Mutations in a nanobody designed against octopus profilin

The target was profilin from octopus, with this sequence: MENPLMILQEILMKTQHVQQAAIVDARSNMVKASSIGFTLDYEALANFQFAFKNPMLIRERGLEYNKMLYTVVRAEPDVVYAKLDKRGIVLVKTNTFIVVATYIEGMYPSVCVEAVERLADYLKFKNK

The starting nanobody (VHH), numbered sequentially rather than by an antibody scheme, was: QVQLVESGGGLVQAGGSLRLSCAASGRTLSRLDTGWFRQAPGKERESVAAIKRSDGSTHYADSVKGRFTISRDNSKNTVYLQMNSLKPEDTAVYYCAATYFEFTELTEEISYWGQGTQVTVSS

Predicted structure:
């Protein structure tokens, strides 16, 4: 990935339906790019990895992020969508990256999810 | 931006058959749960049939089980509703629906709606 911050801004943030976003190395959990002020600590990244490995369990238990428990509304080995009231978190895993995005009240969840899915499709097309 | 365009509605006699089509553009249907809702005059919009993106499993409202069949053709990016043994009670505007989330009977969980196609079943 040649310019991860530019890709994050152009594909995700420009939609105005993504509150915060990050592109994370799927193997090391190193944050390659993030929106301003978006901090993903070790526990959050470990929980995301657990969710991808355990989609059936996370659908039942929910996804903990930032001390809040989100209801998981879709979980597959490479996709986790979770919501809590009018806020949500979208996780998509490619071969080399995890794309993370959040939305809040006033944002359209479908636009957020579509943007993340399109970014993930672009990365998968580039064998990343 | 996903666009859904329904076709195949019309007037049919009771006991007859009709096939609705929903052509999608802007995204492949393999990335979406899809289905059909219907709304009769003066009634709330209700779920009719759904097909899941993950495994292609189907779900039907009790009122249409055994008579309606939902199917998907990914090569044409189209979902279909085959309606057999039609009854006057099936008269409604039929809406194609799609979501990135799990397809449910709750209309607020739907991401995209078509404009609808009228189905009228005469006795």

All structures and binding outcomes described here were computed, and none came from an experiment.

The first variant changed S to D at position 111, in CDR3, where the serine only grazed target S110. The mutation was predicted to leave binding about the same. The aspartate rested more fully against S110, apparently to little benefit, and the starting design was retained.

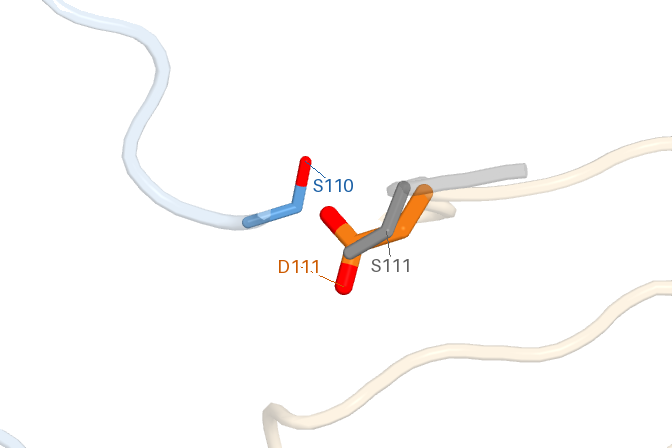
S to D at position 111 near target S110, with the old side chain gray, the new one orange and target residues blue. Only one of the repeated predictions is pictured each time, with dashes for its possible hydrogen bonds; the text counts only contacts that most of the models share.

Y to L at position 100 replaced a CDR3 tyrosine that lay against target V113, E114 and E117 and made a backbone hydrogen bond to target R74. This was predicted to weaken binding greatly and was not kept. No reliable pose emerged. A purely nonpolar side chain may have been a poor match for a patch where glutamates surround the valine.

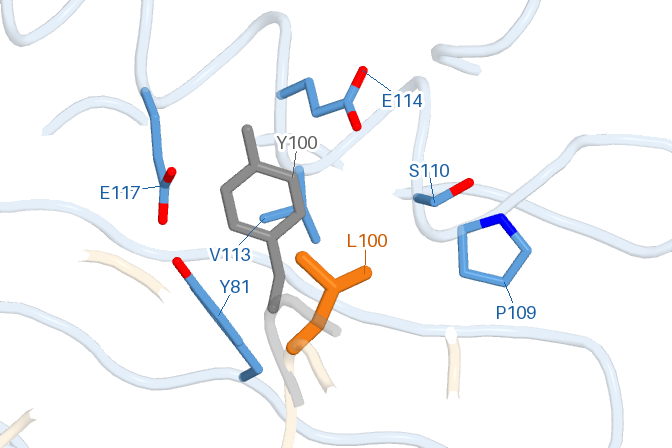
Y to L at position 100, with target Y81, V113, E114 and E117 among the residues shown.

T to S at position 28 removed a methyl group from a CDR1 residue with no persistent target contact. The change was computed to be roughly neutral. Serine did not engage the target either, and the threonine stayed.

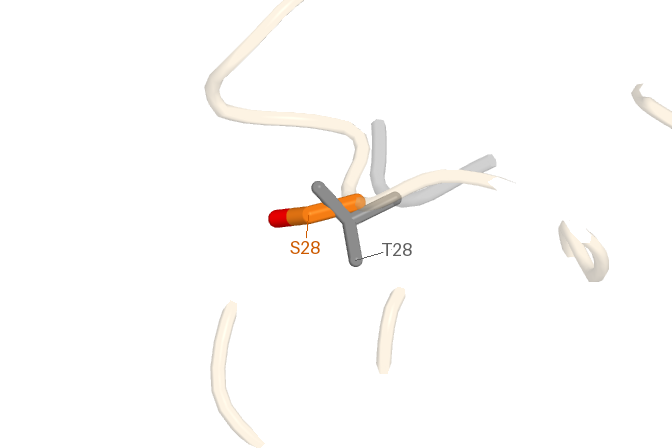
T to S at position 28, with no target residue close enough to show.

G to D at position 26 added an acidic side chain in CDR1, where the glycine backbone hydrogen-bonded to target R118. It was expected to hurt binding and was dropped. The complex could not be modelled with confidence. Although aspartate might in principle pair with R118, the loop may have needed the small size or backbone freedom of glycine.

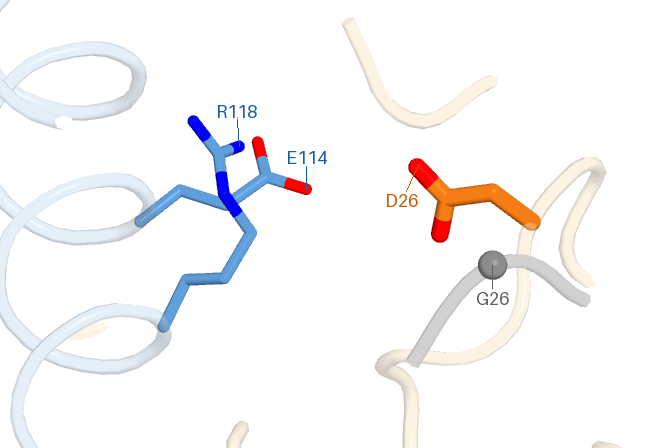
G to D at position 26, with target E114 and R118.

In CDR2, R to Y at position 53 replaced an arginine that formed salt bridges with target E76 and E117 while lying against the like-charged target R74. The mutation was predicted to impair binding, so the arginine remained. The variant had no well-defined pose. Losing the salt bridges probably cost more than was gained by easing repulsion from R74.

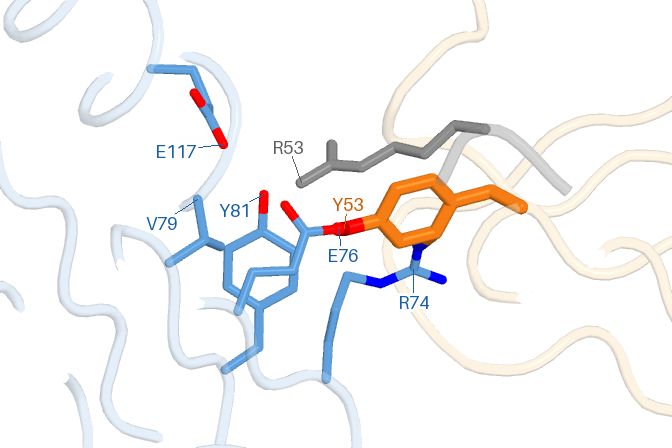
R to Y at position 53, with target R74, E76, V79, Y81 and E117.

Y to R at position 100 put a positive charge where the tyrosine had covered target V113, E114 and E117. It was predicted to be tolerated, without clear gain, and was not adopted. The arginine kept that packing and formed salt bridges with E114 and E117, but the pose shifted and the backbone hydrogen bond to target R74 disappeared. Binder R27 and R31 lost their salt bridges to E117, as did binder D33 to R74. Binder R31 instead paired with target E76, close to the positive R74, and binder F101 reached target S110. The gains and losses plausibly cancelled.

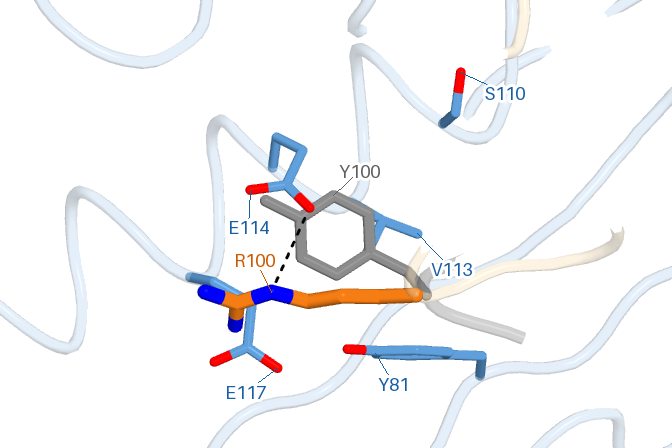
Y to R at position 100, with target Y81, S110, V113, E114 and E117.

S to G at position 54 removed a CDR2 side chain that just brushed target E76. Little change in binding was expected, and the serine was kept. Glycine made no lasting contact, while binder R27 settled against target E117 and binder R31 came near the like-charged target K124. The serine seemed to contribute little.

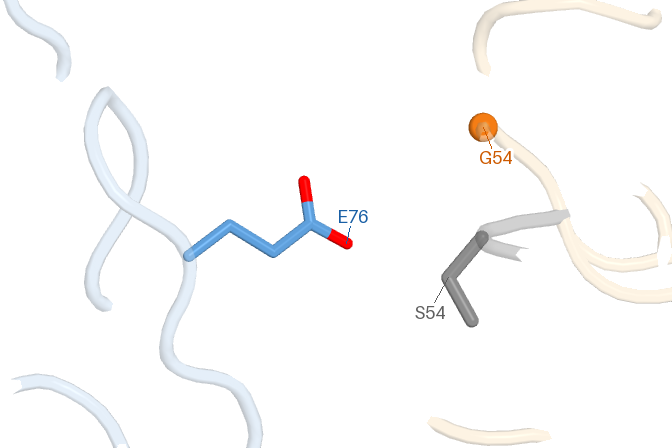
S to G at position 54, with target E76.

F to W at position 103 enlarged an aromatic CDR3 residue that had no stable contact with profilin. This was predicted to improve binding, and the variant became the best design so far. The tryptophan had no stable contact either. Elsewhere, binder R31 gained a salt bridge with target D121 and binder E102 packed against target R74, while binder F101 lost contact with target P109 and V113. The benefit may therefore have come indirectly, through an adjustment of the loops.

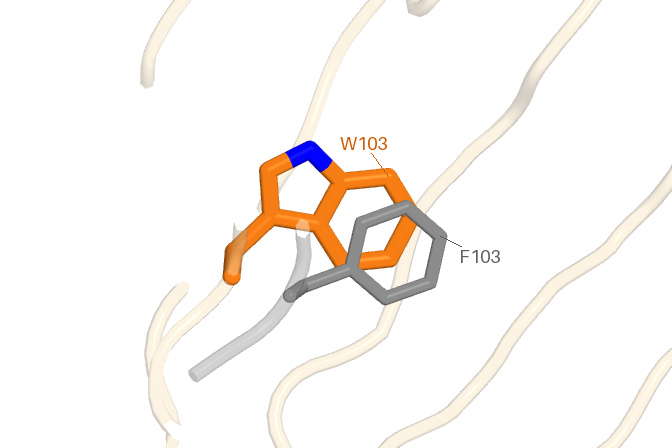
F to W at position 103, with no target residue near enough to draw.

With W103 in place, T to S at position 28 was tried again, the threonine still making no regular contact with the target. This time it was computed to be favorable and was carried forward. The serine formed no new interaction, so the contacts explained neither the gain nor the difference from the earlier attempt. The effect may have depended on the surrounding sequence.

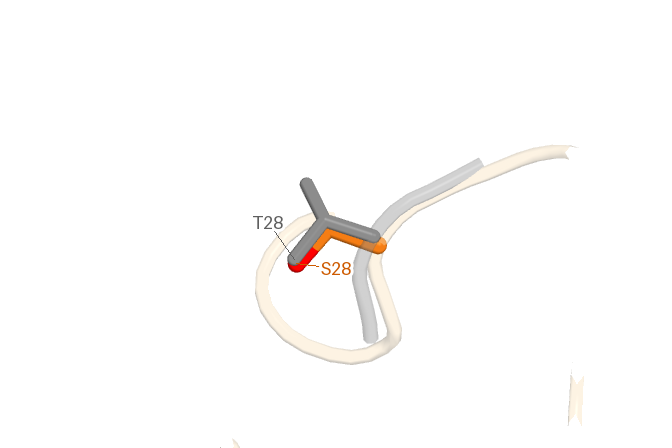
T to S at position 28, with no target residue within drawing distance.

K to S at position 52 exchanged a long, positive CDR2 side chain, which had no consistent target partner, for a small neutral one. The substitution was expected to help, and it joined W103 and S28 in the best design so far. Serine also lacked a partner. Less crowding or charge beside binder R53 was a possible cause, though the contacts offered no evidence for it.

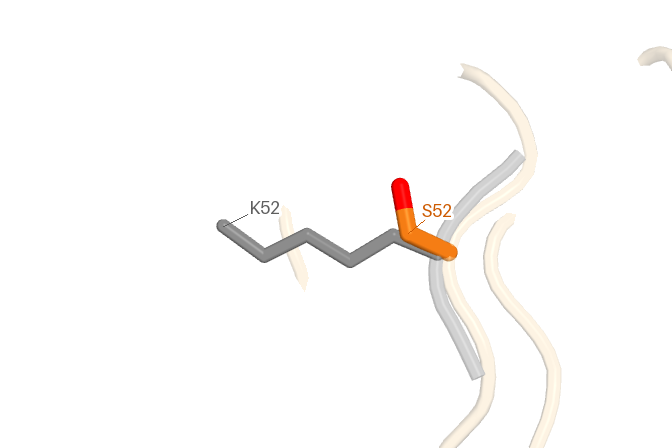
K to S at position 52, with no target residue close enough to appear.

R to D at position 27 reversed the charge of a CDR1 residue that formed a salt bridge with target E117. The reversal was predicted to be severely damaging and was discarded. No dependable binding geometry was found, probably because an attraction had become a repulsion near target E117 and D121.

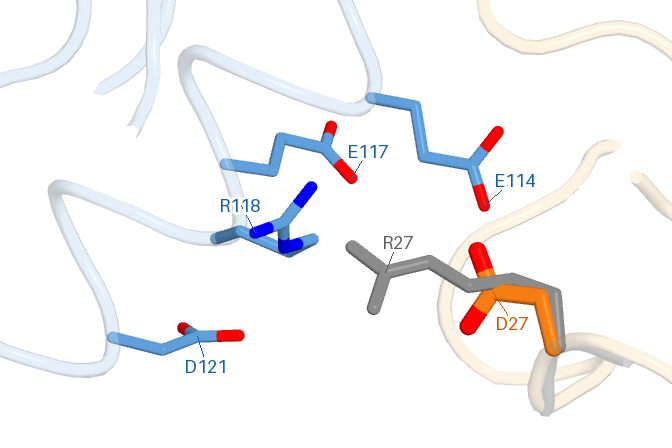
R to D at position 27, overlaid on the earlier design's pose, with target E114, E117, R118 and D121.

R to H at position 53 again replaced the arginine that lay against target R74 and bridged target E76 and E117. It was computed to be highly unfavorable and was not retained. The variant could not be placed confidently. Histidine is shorter and mostly uncharged at neutral pH, so this result, like that for tyrosine, suggested a need for a long, positive side chain.

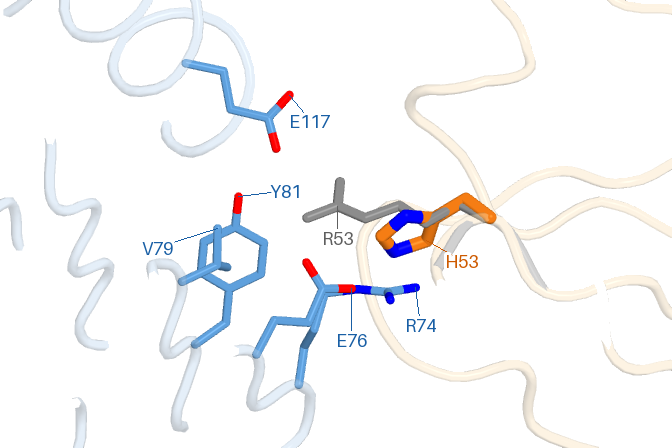
R to H at position 53, overlaid on the earlier design's pose, with target R74, E76, V79, Y81 and E117.

R to Y at position 31 put a neutral ring in place of the CDR1 arginine paired with target E117 and D121. Binding was predicted to weaken sharply, and the arginine stayed. The new pose was uncertain, but tyrosine presumably could not replace the ionic attraction to this acidic stretch of helix.

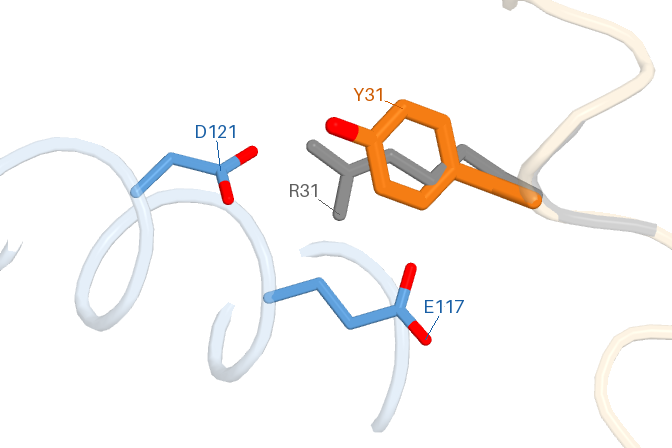
R to Y at position 31, overlaid on the earlier design's pose, with target E117 and D121.

D to W at position 33 replaced the CDR1 aspartate that formed a salt bridge with target R74. This was expected to hurt badly and was rejected. No trustworthy model of the complex resulted. The lost charge, the added bulk or both could have been responsible.

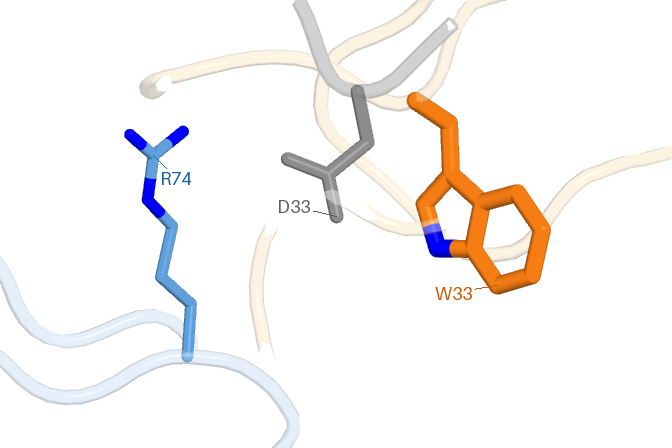
D to W at position 33, with target R74.

E to D at position 109 shortened a CDR3 side chain that paired with target K83. The mutation was predicted to strengthen binding and entered the best design so far. Aspartate kept the same salt bridge, so the contacts alone did not account for the gain. The shorter side chain may have given up less flexibility in forming it.

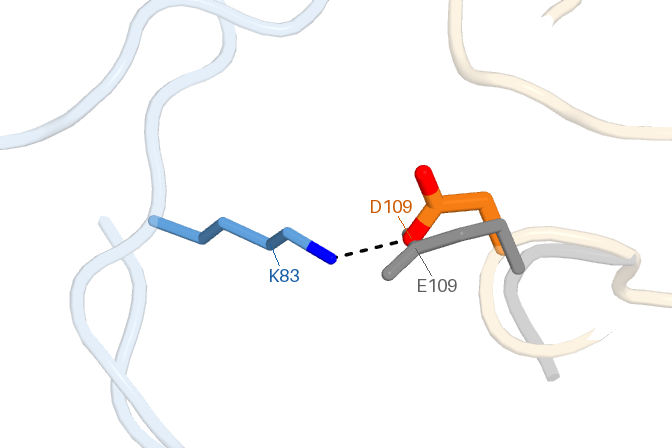
E to D at position 109, with target K83.

Y to N at position 100 replaced a tyrosine that by then lay against target S110, V113, E114 and E117, hydrogen-bonding to E114 and, through its backbone, to target R74. The change was predicted to make little difference and was not adopted. Asparagine preserved the hydrogen bonds and the contact with S110 and V113, but no longer packed against the glutamates. Tyrosine, arginine and asparagine side chains can all donate hydrogen bonds, whereas that of leucine cannot, suggesting that polarity mattered more here than an aromatic ring.

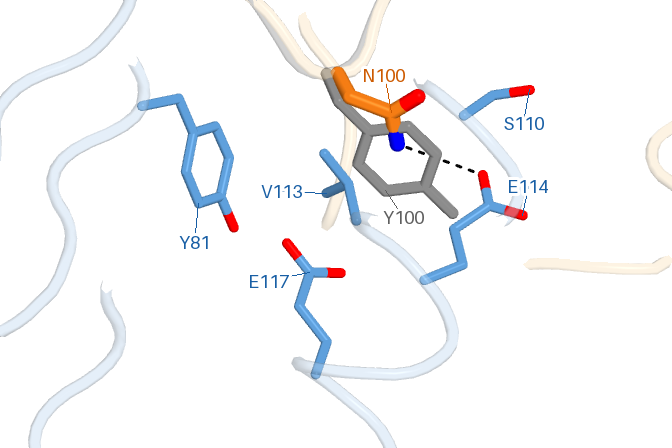
Y to N at position 100, with target Y81, S110, V113, E114 and E117.

The best design overall combined T to S at position 28, K to S at position 52, F to W at position 103 and E to D at position 109. It was predicted to bind far better than the starting nanobody, through a confidently modelled interface. Its sequence was: QVQLVESGGGLVQAGGSLRLSCAASGRSLSRLDTGWFRQAPGKERESVAAISRSDGSTHYADSVKGRFTISRDNSKNTVYLQMNSLKPEDTAVYYCAATYFEWTELTEDISYWGQGTQVTVSS

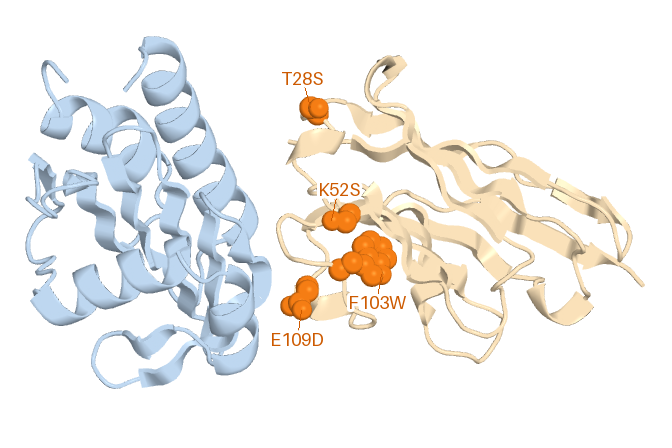
The whole final complex, with profilin pale blue, the nanobody pale orange and the side chains that differ from the start as orange spheres.

The predictions favored a binder that complemented the charges on profilin. Arginines at binder positions 27, 31 and 53 converged on target E117, with R31 also reaching target D121 and R53 reaching target E76. Acidic binder residues met the target's basic ones: D33 paired with R74, E102 with R59, and E108 and D109 with K83, aspartate being preferred to glutamate at position 109. Binder position 100 appeared to need a hydrogen-bond donor that could lie against target V113 beside E114. In the final model, binder F101 also rested on target V73 and Y81, binder E102 hydrogen-bonded to the target backbone at V73 and A75, and binder Y112 hydrogen-bonded to target E114, although positions 101, 102, 108 and 112 were never varied.

The predictions disfavored replacing the interface arginines with acidic or aromatic residues, as well as aspartate at binder position 26, tryptophan at 33 and leucine at 100. They favored keeping the charge pairs intact while adjusting nearby loop positions that lacked direct target contact, with tryptophan at 103 and, in that background, serine at 28 and 52.